# A nanobody against a pyruvate:ferredoxin oxidoreductase core domain

The target is a protein from the Terrabacteria group containing a pyruvate:ferredoxin oxidoreductase core domain; the sequence may represent just one domain. The site spans a helix, a neighboring strand and nearby loops. All structures and binding effects described here are computed predictions rather than measurements.

Target: MEEHNLRLKKKYDEITKNEVRYELINTDDAEYILVAYGTMARICRSAILTLREEGIKVGMIRPITLWPFPNEAFDKIAKNGKGILVCELSLGQMIQDVKIAVNGRYPIHFYGRAGGIIPEPIEIVKEIKKIKEGKYNE

Starting nanobody: QVQLQESGGGLVQAGGSLRLSCAASGSISKFLLMGWYRQAPGKQRELVAVIQGTKPKYADSVKGRFTISRDNAKNTVYLQMDSLRPEDTAVYYCNALKTSGPSKDYWGQGTQVTVSS

A model of the two together, with the target as the first chain:
Amino acid sequence: MEEHNLRLKKKYDEITKNEVRYELINTDDAEYILVAYGTMARICRSAILTLREEGIKVGMIRPITLWPFPNEAFDKIAKNGKGILVCELSLGQMIQDVKIAVNGRYPIHFYGRAGGIIPEPIEIVKEIKKIKEGKYNE
Amino acid sequence: QVQLQESGGGLVQAGGSLRLSCAASGSISKFLLMGWYRQAPGKQRELVAVIQGTKPKYADSVKGRFTISRDNAKNTVYLQMDSLRPEDTAVYYCNALKTSGPSKDYWGQGTQVTVSS
């Protein structure tokens, strides 16, 4: 019973599908880019809705396959982007490939969860807000 | 808290070798990735090599010539650079990413590598 997910699906009908390797979601005007696949990508889609309602311009690159990795997707994000957050339900299966594809052009942050724990969208919202605030209390 | 210090740069003739080191100091945390980037004058910074655990990856331009390695006991990452070419001339920067937390990459101050013909 996931009828509210159908409303979210309709919002994404305009998303250009790349049947080859990846999908771009709201990346044309994005200041921050999420990178996620699988179940984490669904969570990130929900986080984008919340963040955009609050005026924070967030988009997503969703790799469909990890091998070969869709490096070209990272050339299509806005040049004035402020940062990338890689989100995985793992301890870093994709992050190395993202760092290679980005090639030092943008700050990269990482959010990983393992052991079958699925975060709520609000956890991703909080991570983006921490990045936007620019305060990494070391 | 975390500071990265590069060493091992210098002037070398084409075909020569250099070994760069980067030691992490301060409060020591586990790093997910460590790596090397470089920036030549007038060019954008580019990735050279990255290592996650024991698994390295390289830019195409350095494959077969450069080797990245890591000594976790010393919190140090190395870049062995062989068969150097004038186009490898750049400032080389150490980079590290922690396993968790909302942080940017940590960057060193850089070390100059100059390869003469």

Numbering is sequential along each chain, not by an antibody scheme. Each variant mutates the reference, the best binder so far, initially the starting nanobody.

## The helix face and adjoining strand

Mutating isoleucine 51 to valine, proline 56 to leucine and serine 103 to methionine gives a much poorer predicted binder. The two CDR2 residues only graze target Gln96, while CDR3 Ser103 hydrogen-bonds through its backbone to target His109. The variant has no reliable pose, so its contacts are unknown.

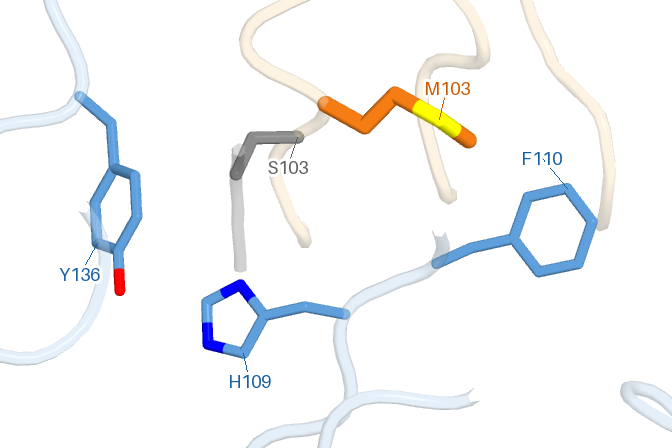
Serine 103 to methionine, overlaid on the reference pose near target His109 and Phe110, with the old side chain gray, the new orange and the target blue. Here and below, any dashes link polar atoms that lie close in one sampled model; the text follows the consensus of the predictions, so the two can differ.

With glutamine 52 to threonine and serine 103 to aspartate, predicted affinity decreases sharply. Binder Gln52 hydrogen-bonds to the backbone of target Gly92. Threonine may fall short of it, and aspartate adds charge beside the strand, but the uncertain model confirms neither explanation.

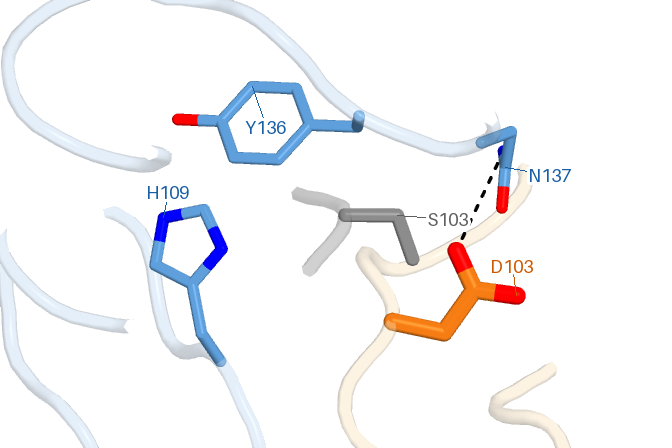
Serine 103 to aspartate near target His109, Tyr136 and Asn137.

Leucine 33 to phenylalanine, leucine 97 to tryptophan and threonine 99 to isoleucine together greatly decrease predicted affinity. Both leucines, from CDR1 and CDR3, rest on target Ile95, while the threonine brushes target Phe110. Aromatic rings may crowd this patch; no convincing complex emerges.

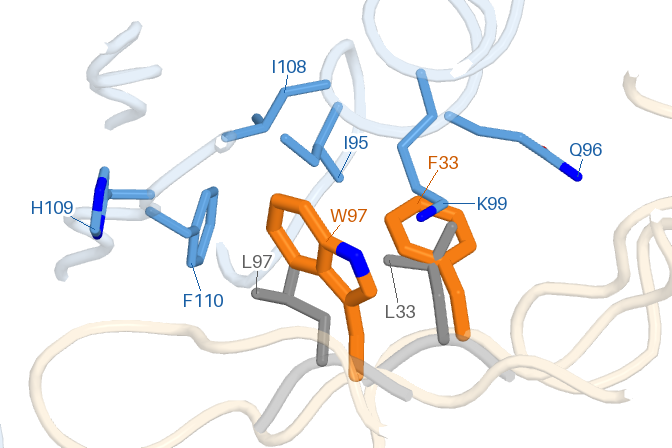
Leucine 33 to phenylalanine and leucine 97 to tryptophan around target Ile95, Gln96 and Lys99.

The variant carrying leucine 32 to arginine and leucine 97 to proline is a far poorer predicted binder. Binder Leu32 covers target Ile95 and Phe110, a nonpolar surface ill suited to a charge, and proline could distort CDR3. Its placement is unresolved.

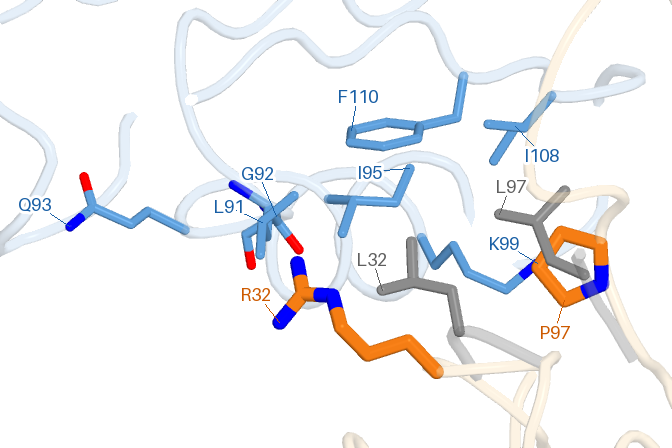
Leucine 32 to arginine and leucine 97 to proline, overlaid on the reference pose by target Ile95 and Phe110.

Combining leucine 33 to tyrosine, valine 50 to serine and lysine 57 to threonine decreases predicted affinity steeply, leaving no trustworthy pose. Binder Val50 and Lys57 lie against target Gln96 and Ile100, and the lysine pairs with target Asp97. The smaller replacements probably sacrifice both packing and charge pairing.

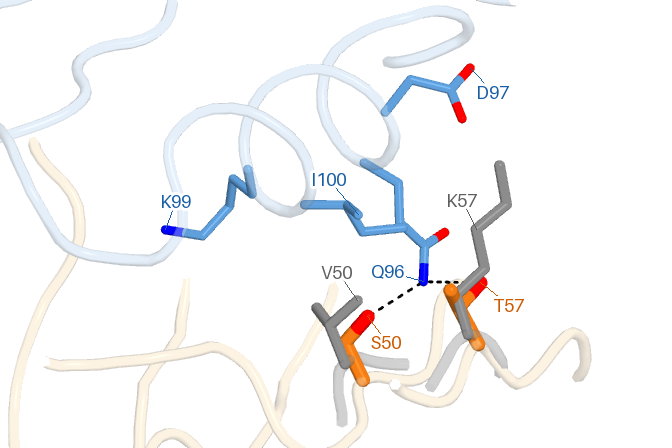
Lysine 57 to threonine and valine 50 to serine beside target Gln96, Asp97 and Ile100.

## CDR3 along the strand

Proline 102 to threonine, serine 103 to threonine and lysine 104 to tyrosine make a poorer predicted binder. The original segment contacts target Lys130 and His109. Losing proline may loosen the loop, although the new arrangement is uncertain.

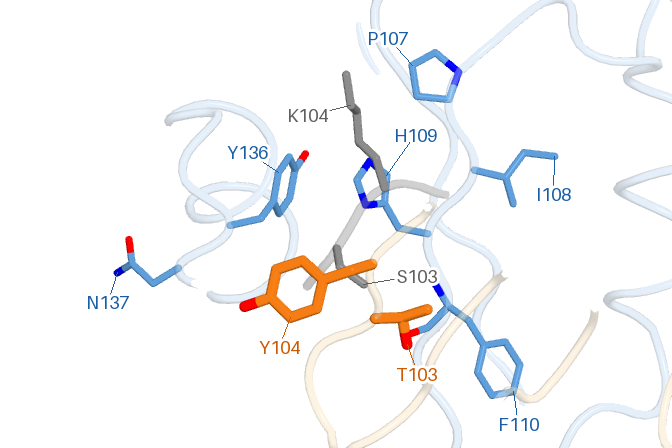
Lysine 104 to tyrosine and serine 103 to threonine, overlaid on the reference pose near target His109 and Phe110.

When proline 56 to aspartate accompanies serine 103 to aspartate, predicted affinity decreases. No dependable pose shows whether the backbone bond to target His109 survives. The loss is smaller than with the earlier Asp103 variant, suggesting that the accompanying mutation also matters.

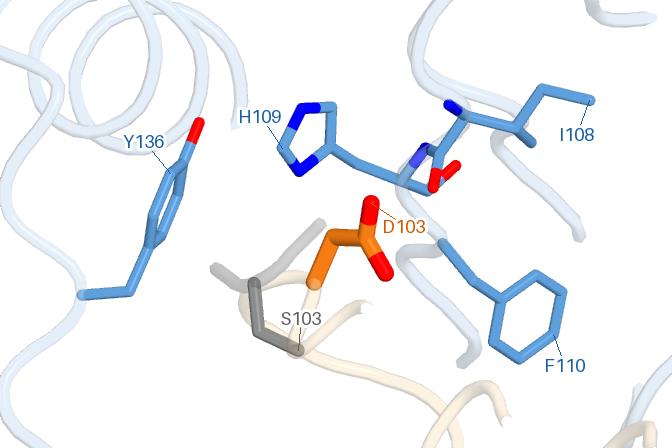
Serine 103 to aspartate, overlaid on the reference pose beside target His109 and Phe110.

With serine 100 to glycine and aspartate 105 to glutamate, predicted affinity increases greatly. Binder Glu105 keeps the salt bridge to target Lys99, and now also lies against target Ile108 and hydrogen-bonds to its backbone. Its extra methylene plausibly lets it reach both. Position 100 makes no lasting contact either way, but glycine could help the loop settle, so neither mutation earns sole credit. Both carry forward in the new reference.

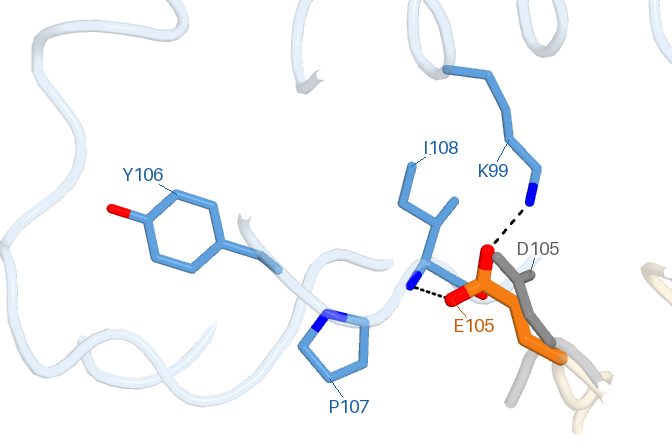
Aspartate 105 to glutamate with target Lys99 and Ile108.

Introducing proline 102 to tyrosine and lysine 104 to phenylalanine yields a much poorer predicted binder. Binder Pro102 now nestles against target Glu127, Lys130 and Tyr136; tyrosine retains only Lys130. Binder Phe104 touches target Tyr136, Asn137 and Glu138 but loses the lysine's salt bridge to Glu138. The rings apparently cannot compensate for the lost fit and charge.

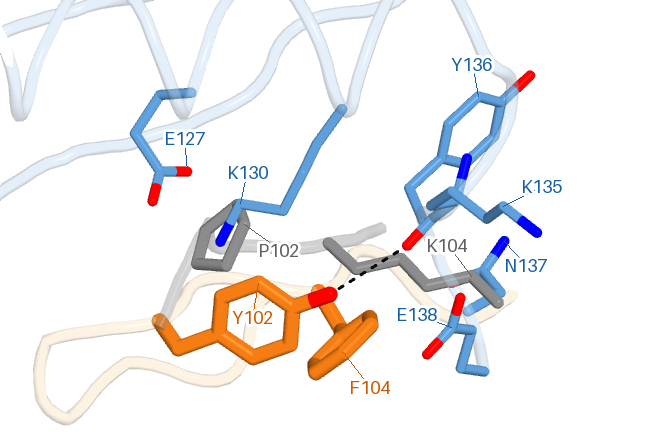
Proline 102 to tyrosine and lysine 104 to phenylalanine near target Lys130, Tyr136 and Glu138, with the old binder overlaid on the new pose.

## The helix contacts of CDR1 and CDR2

Glutamine 52 to leucine, lysine 55 to serine and lysine 104 to phenylalanine cause a large decrease in predicted affinity. The pose is doubtful, but leucine's side chain cannot hydrogen-bond to target Gly92, nor can phenylalanine form a salt bridge with target Glu138. Binder Lys55 bonds to target Gln96 through its backbone, which serine could preserve.

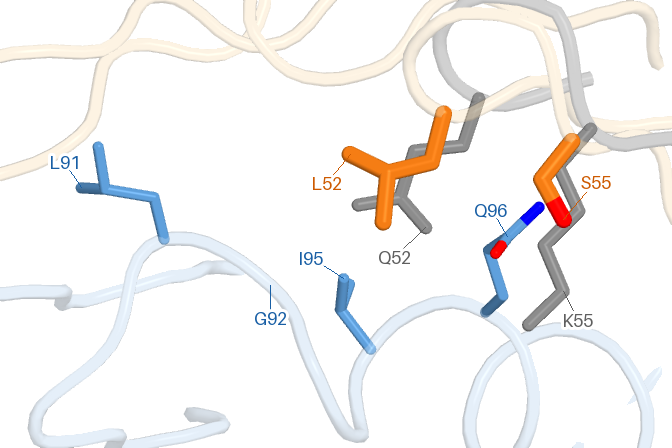
Glutamine 52 to leucine and lysine 55 to serine near target Gly92 and Gln96.

A variant with leucine 32 to tyrosine, leucine 33 to methionine and valine 50 to leucine is a far poorer predicted binder. The original residues together cover target Ile95, Gln96 and Phe110. The replacements are largely nonpolar yet give no credible complex, suggesting that shape matters too.

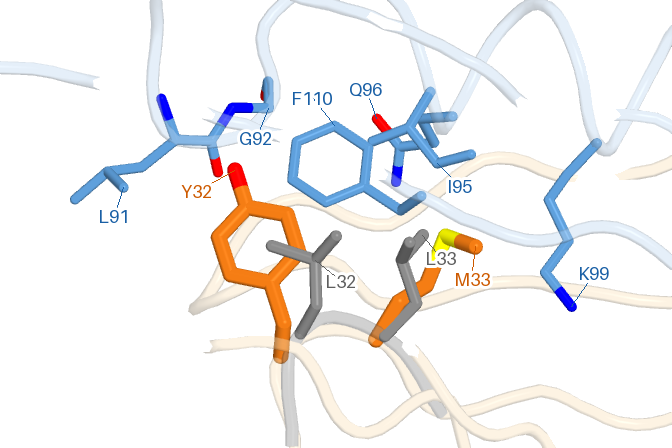
Leucine 32 to tyrosine and leucine 33 to methionine, overlaid on the reference pose around target Ile95, Gln96 and Phe110.

## The strand edge and its surroundings

Predicted affinity decreases heavily with isoleucine 51 to phenylalanine, proline 56 to arginine and serine 103 to aspartate. In this reference, binder Ser103 bonds to target His109 and the backbone of target Phe110, against which it also sits. Aspartate may fit poorly there, though the unsettled model leaves CDR2 distortion equally possible.

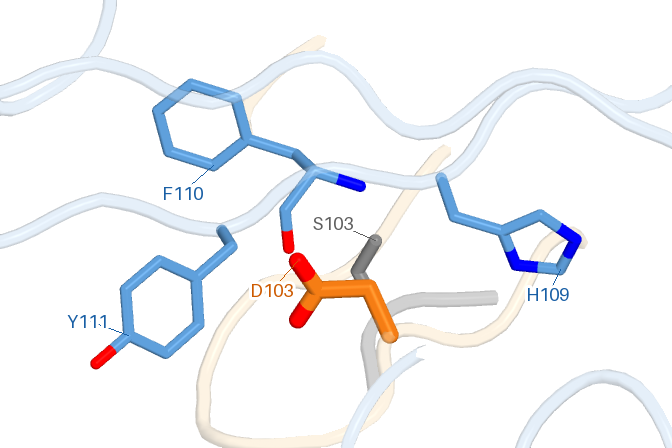
Serine 103 to aspartate, overlaid on the reference pose by target His109, Phe110 and Tyr111.

Threonine 99 to arginine, serine 103 to arginine and tyrosine 106 to phenylalanine produce a much poorer predicted binder, with no well-defined placement. Binder Thr99 has no persistent contact, and binder Tyr106 touches target Glu138. Arginine may be too large for serine's place against the strand.

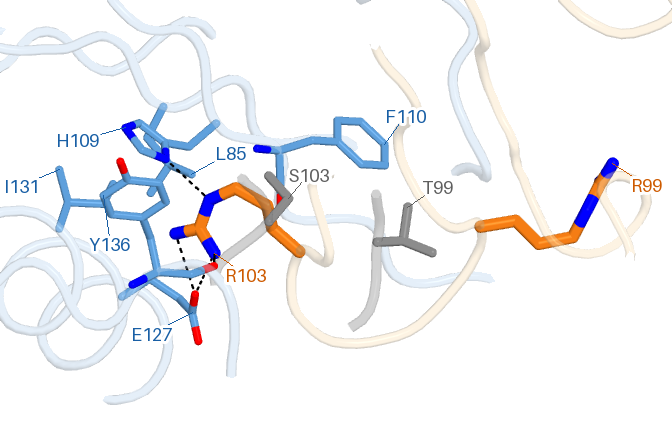
Serine 103 to arginine and threonine 99 to arginine near target His109, Phe110 and Glu127.

For lysine 104 to arginine with glutamate 105 to glutamine, the decrease in predicted affinity is large. Arginine could still pair with target Glu138, whereas neutral glutamine cannot form the salt bridge to target Lys99. That is the likelier cost, though no reliable structure supports it.

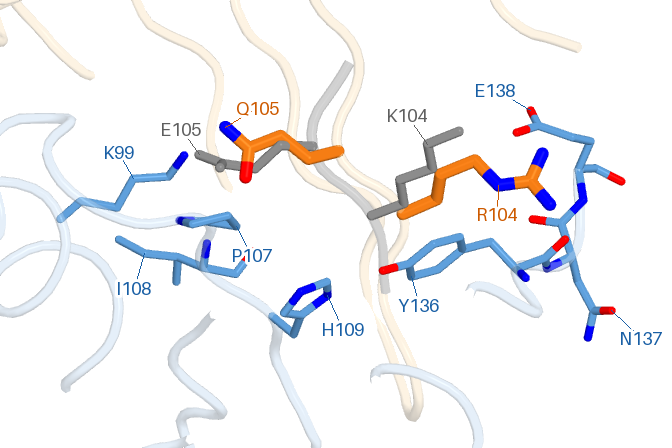
Lysine 104 to arginine and glutamate 105 to glutamine, overlaid on the reference pose near target Lys99, Ile108 and Glu138.

Pairing leucine 33 to serine with serine 103 to asparagine makes a far poorer predicted binder whose position is uncertain. Serine likely leaves target Ile95 less covered, while asparagine may disturb the bonds to target His109 and Phe110.

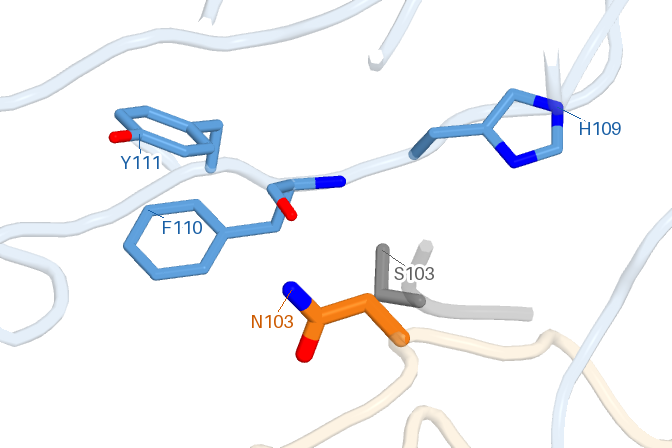
Serine 103 to asparagine, overlaid on the reference pose next to target His109 and Phe110.

After leucine 32 to tryptophan, proline 102 to tyrosine and glutamate 105 to tyrosine, predicted affinity decreases drastically. Large rings replace side chains fitted to target Ile95, Tyr136 and Ile108, respectively, and target Lys99 loses its acidic partner. No convincing pose separates these possible costs.

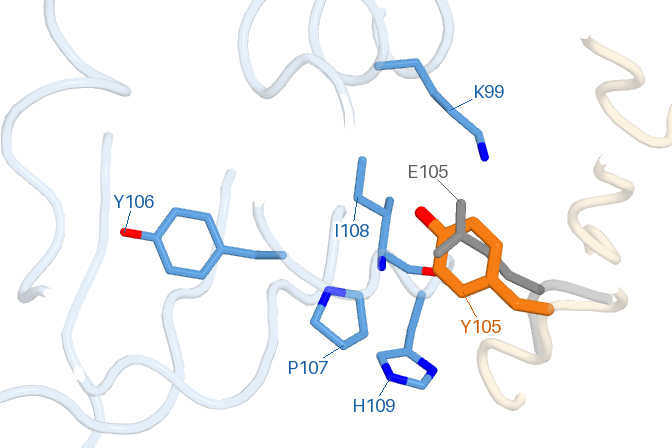
Glutamate 105 to tyrosine, overlaid on the reference pose beside target Lys99 and Ile108.

## The two helices

Lysine 55 to serine, lysine 57 to arginine and glycine 101 to serine give a better predicted binder. Binder Ser55 retains the backbone bond to target Gln96, and binder Arg57 preserves the packing on target Gln96 and Ile100 and the salt bridge to target Asp97. Where glycine scarcely reached the target, binder Ser101 hydrogen-bonds to Glu127 and Lys130 on the target's C-terminal helix. These bonds could explain the gain, but no variant isolates them. All three mutations enter the reference.

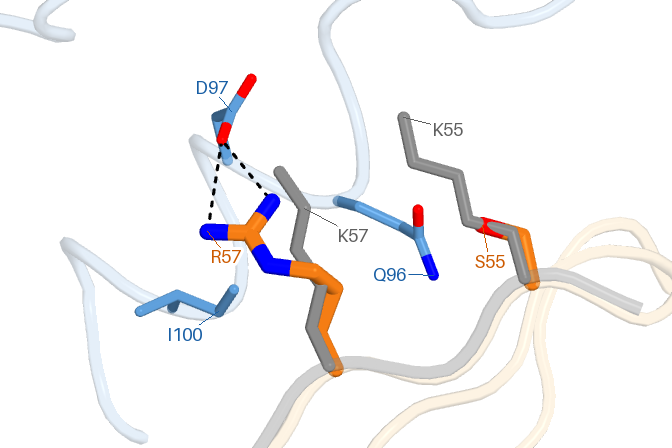
Lysine 57 to arginine and lysine 55 to serine at target Gln96, Asp97 and Ile100.

With leucine 32 to valine and proline 102 to leucine, the result is a much poorer predicted binder. Valine may not span target Ile95 and Phe110, and leucine lacks the compact ring seated among target Glu127, Lys130, Ile131 and Tyr136. The modelled complex is too uncertain to distinguish these effects.

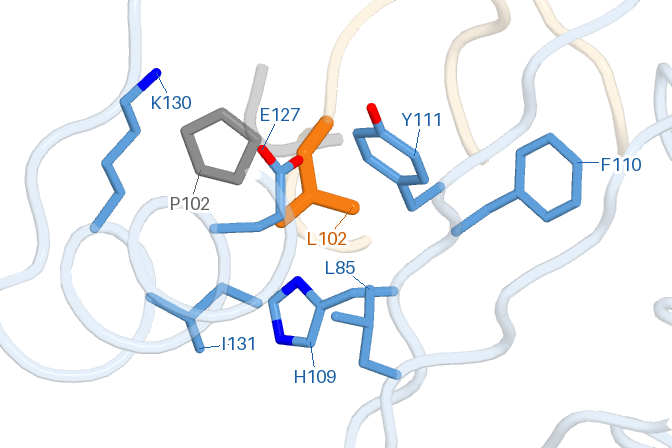
Proline 102 to leucine, overlaid on the reference pose near target Glu127, Lys130 and Ile131.

## What the target favors

The best design carries lysine 55 to serine, lysine 57 to arginine, serine 100 to glycine, glycine 101 to serine and aspartate 105 to glutamate. It is a far better predicted binder than the start, with a confidently modelled interface.

Final nanobody: QVQLQESGGGLVQAGGSLRLSCAASGSISKFLLMGWYRQAPGKQRELVAVIQGTSPRYADSVKGRFTISRDNAKNTVYLQMDSLRPEDTAVYYCNALKTGSPSKEYWGQGTQVTVSS

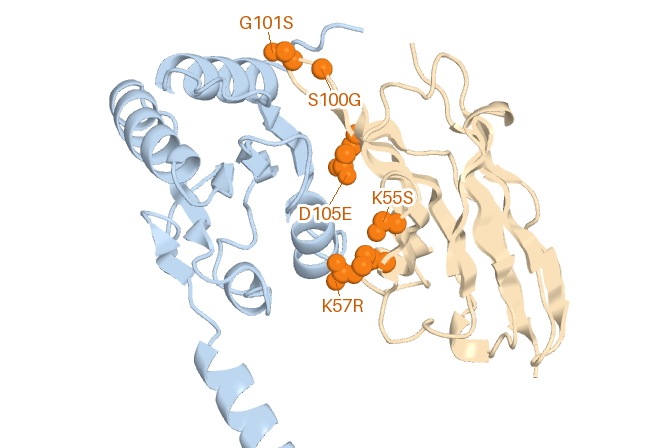
The final complex, with the target pale blue, the binder pale orange and side chains differing from the start as orange spheres.

The predictions favor binder leucines 32, 33 and 97 around target Ile95, with Leu32 also reaching target Phe110. Charges should be complementary: glutamate at binder 105, long enough to engage target Lys99 and Ile108, and a base at binder 57 for target Asp97. Binder Gln52 bonds to target Gly92. Binder Tyr37, Leu47 and Asn95, never mutated, support the interface around target Lys99 to Gly104.

In CDR3, the predictions favor small polar residues at 101, facing target Glu127 and Lys130, and at 103, against target His109 and Phe110. Compact Pro102 sits between them, and binder Lys104 rests on target Tyr136.

The models argue against resizing the leucines, replacing Pro102, enlarging Ser103 or neutralizing binder positions 57, 104 and 105. Because every variant combines mutations, these cautions are firmer for the combinations than for any single residue.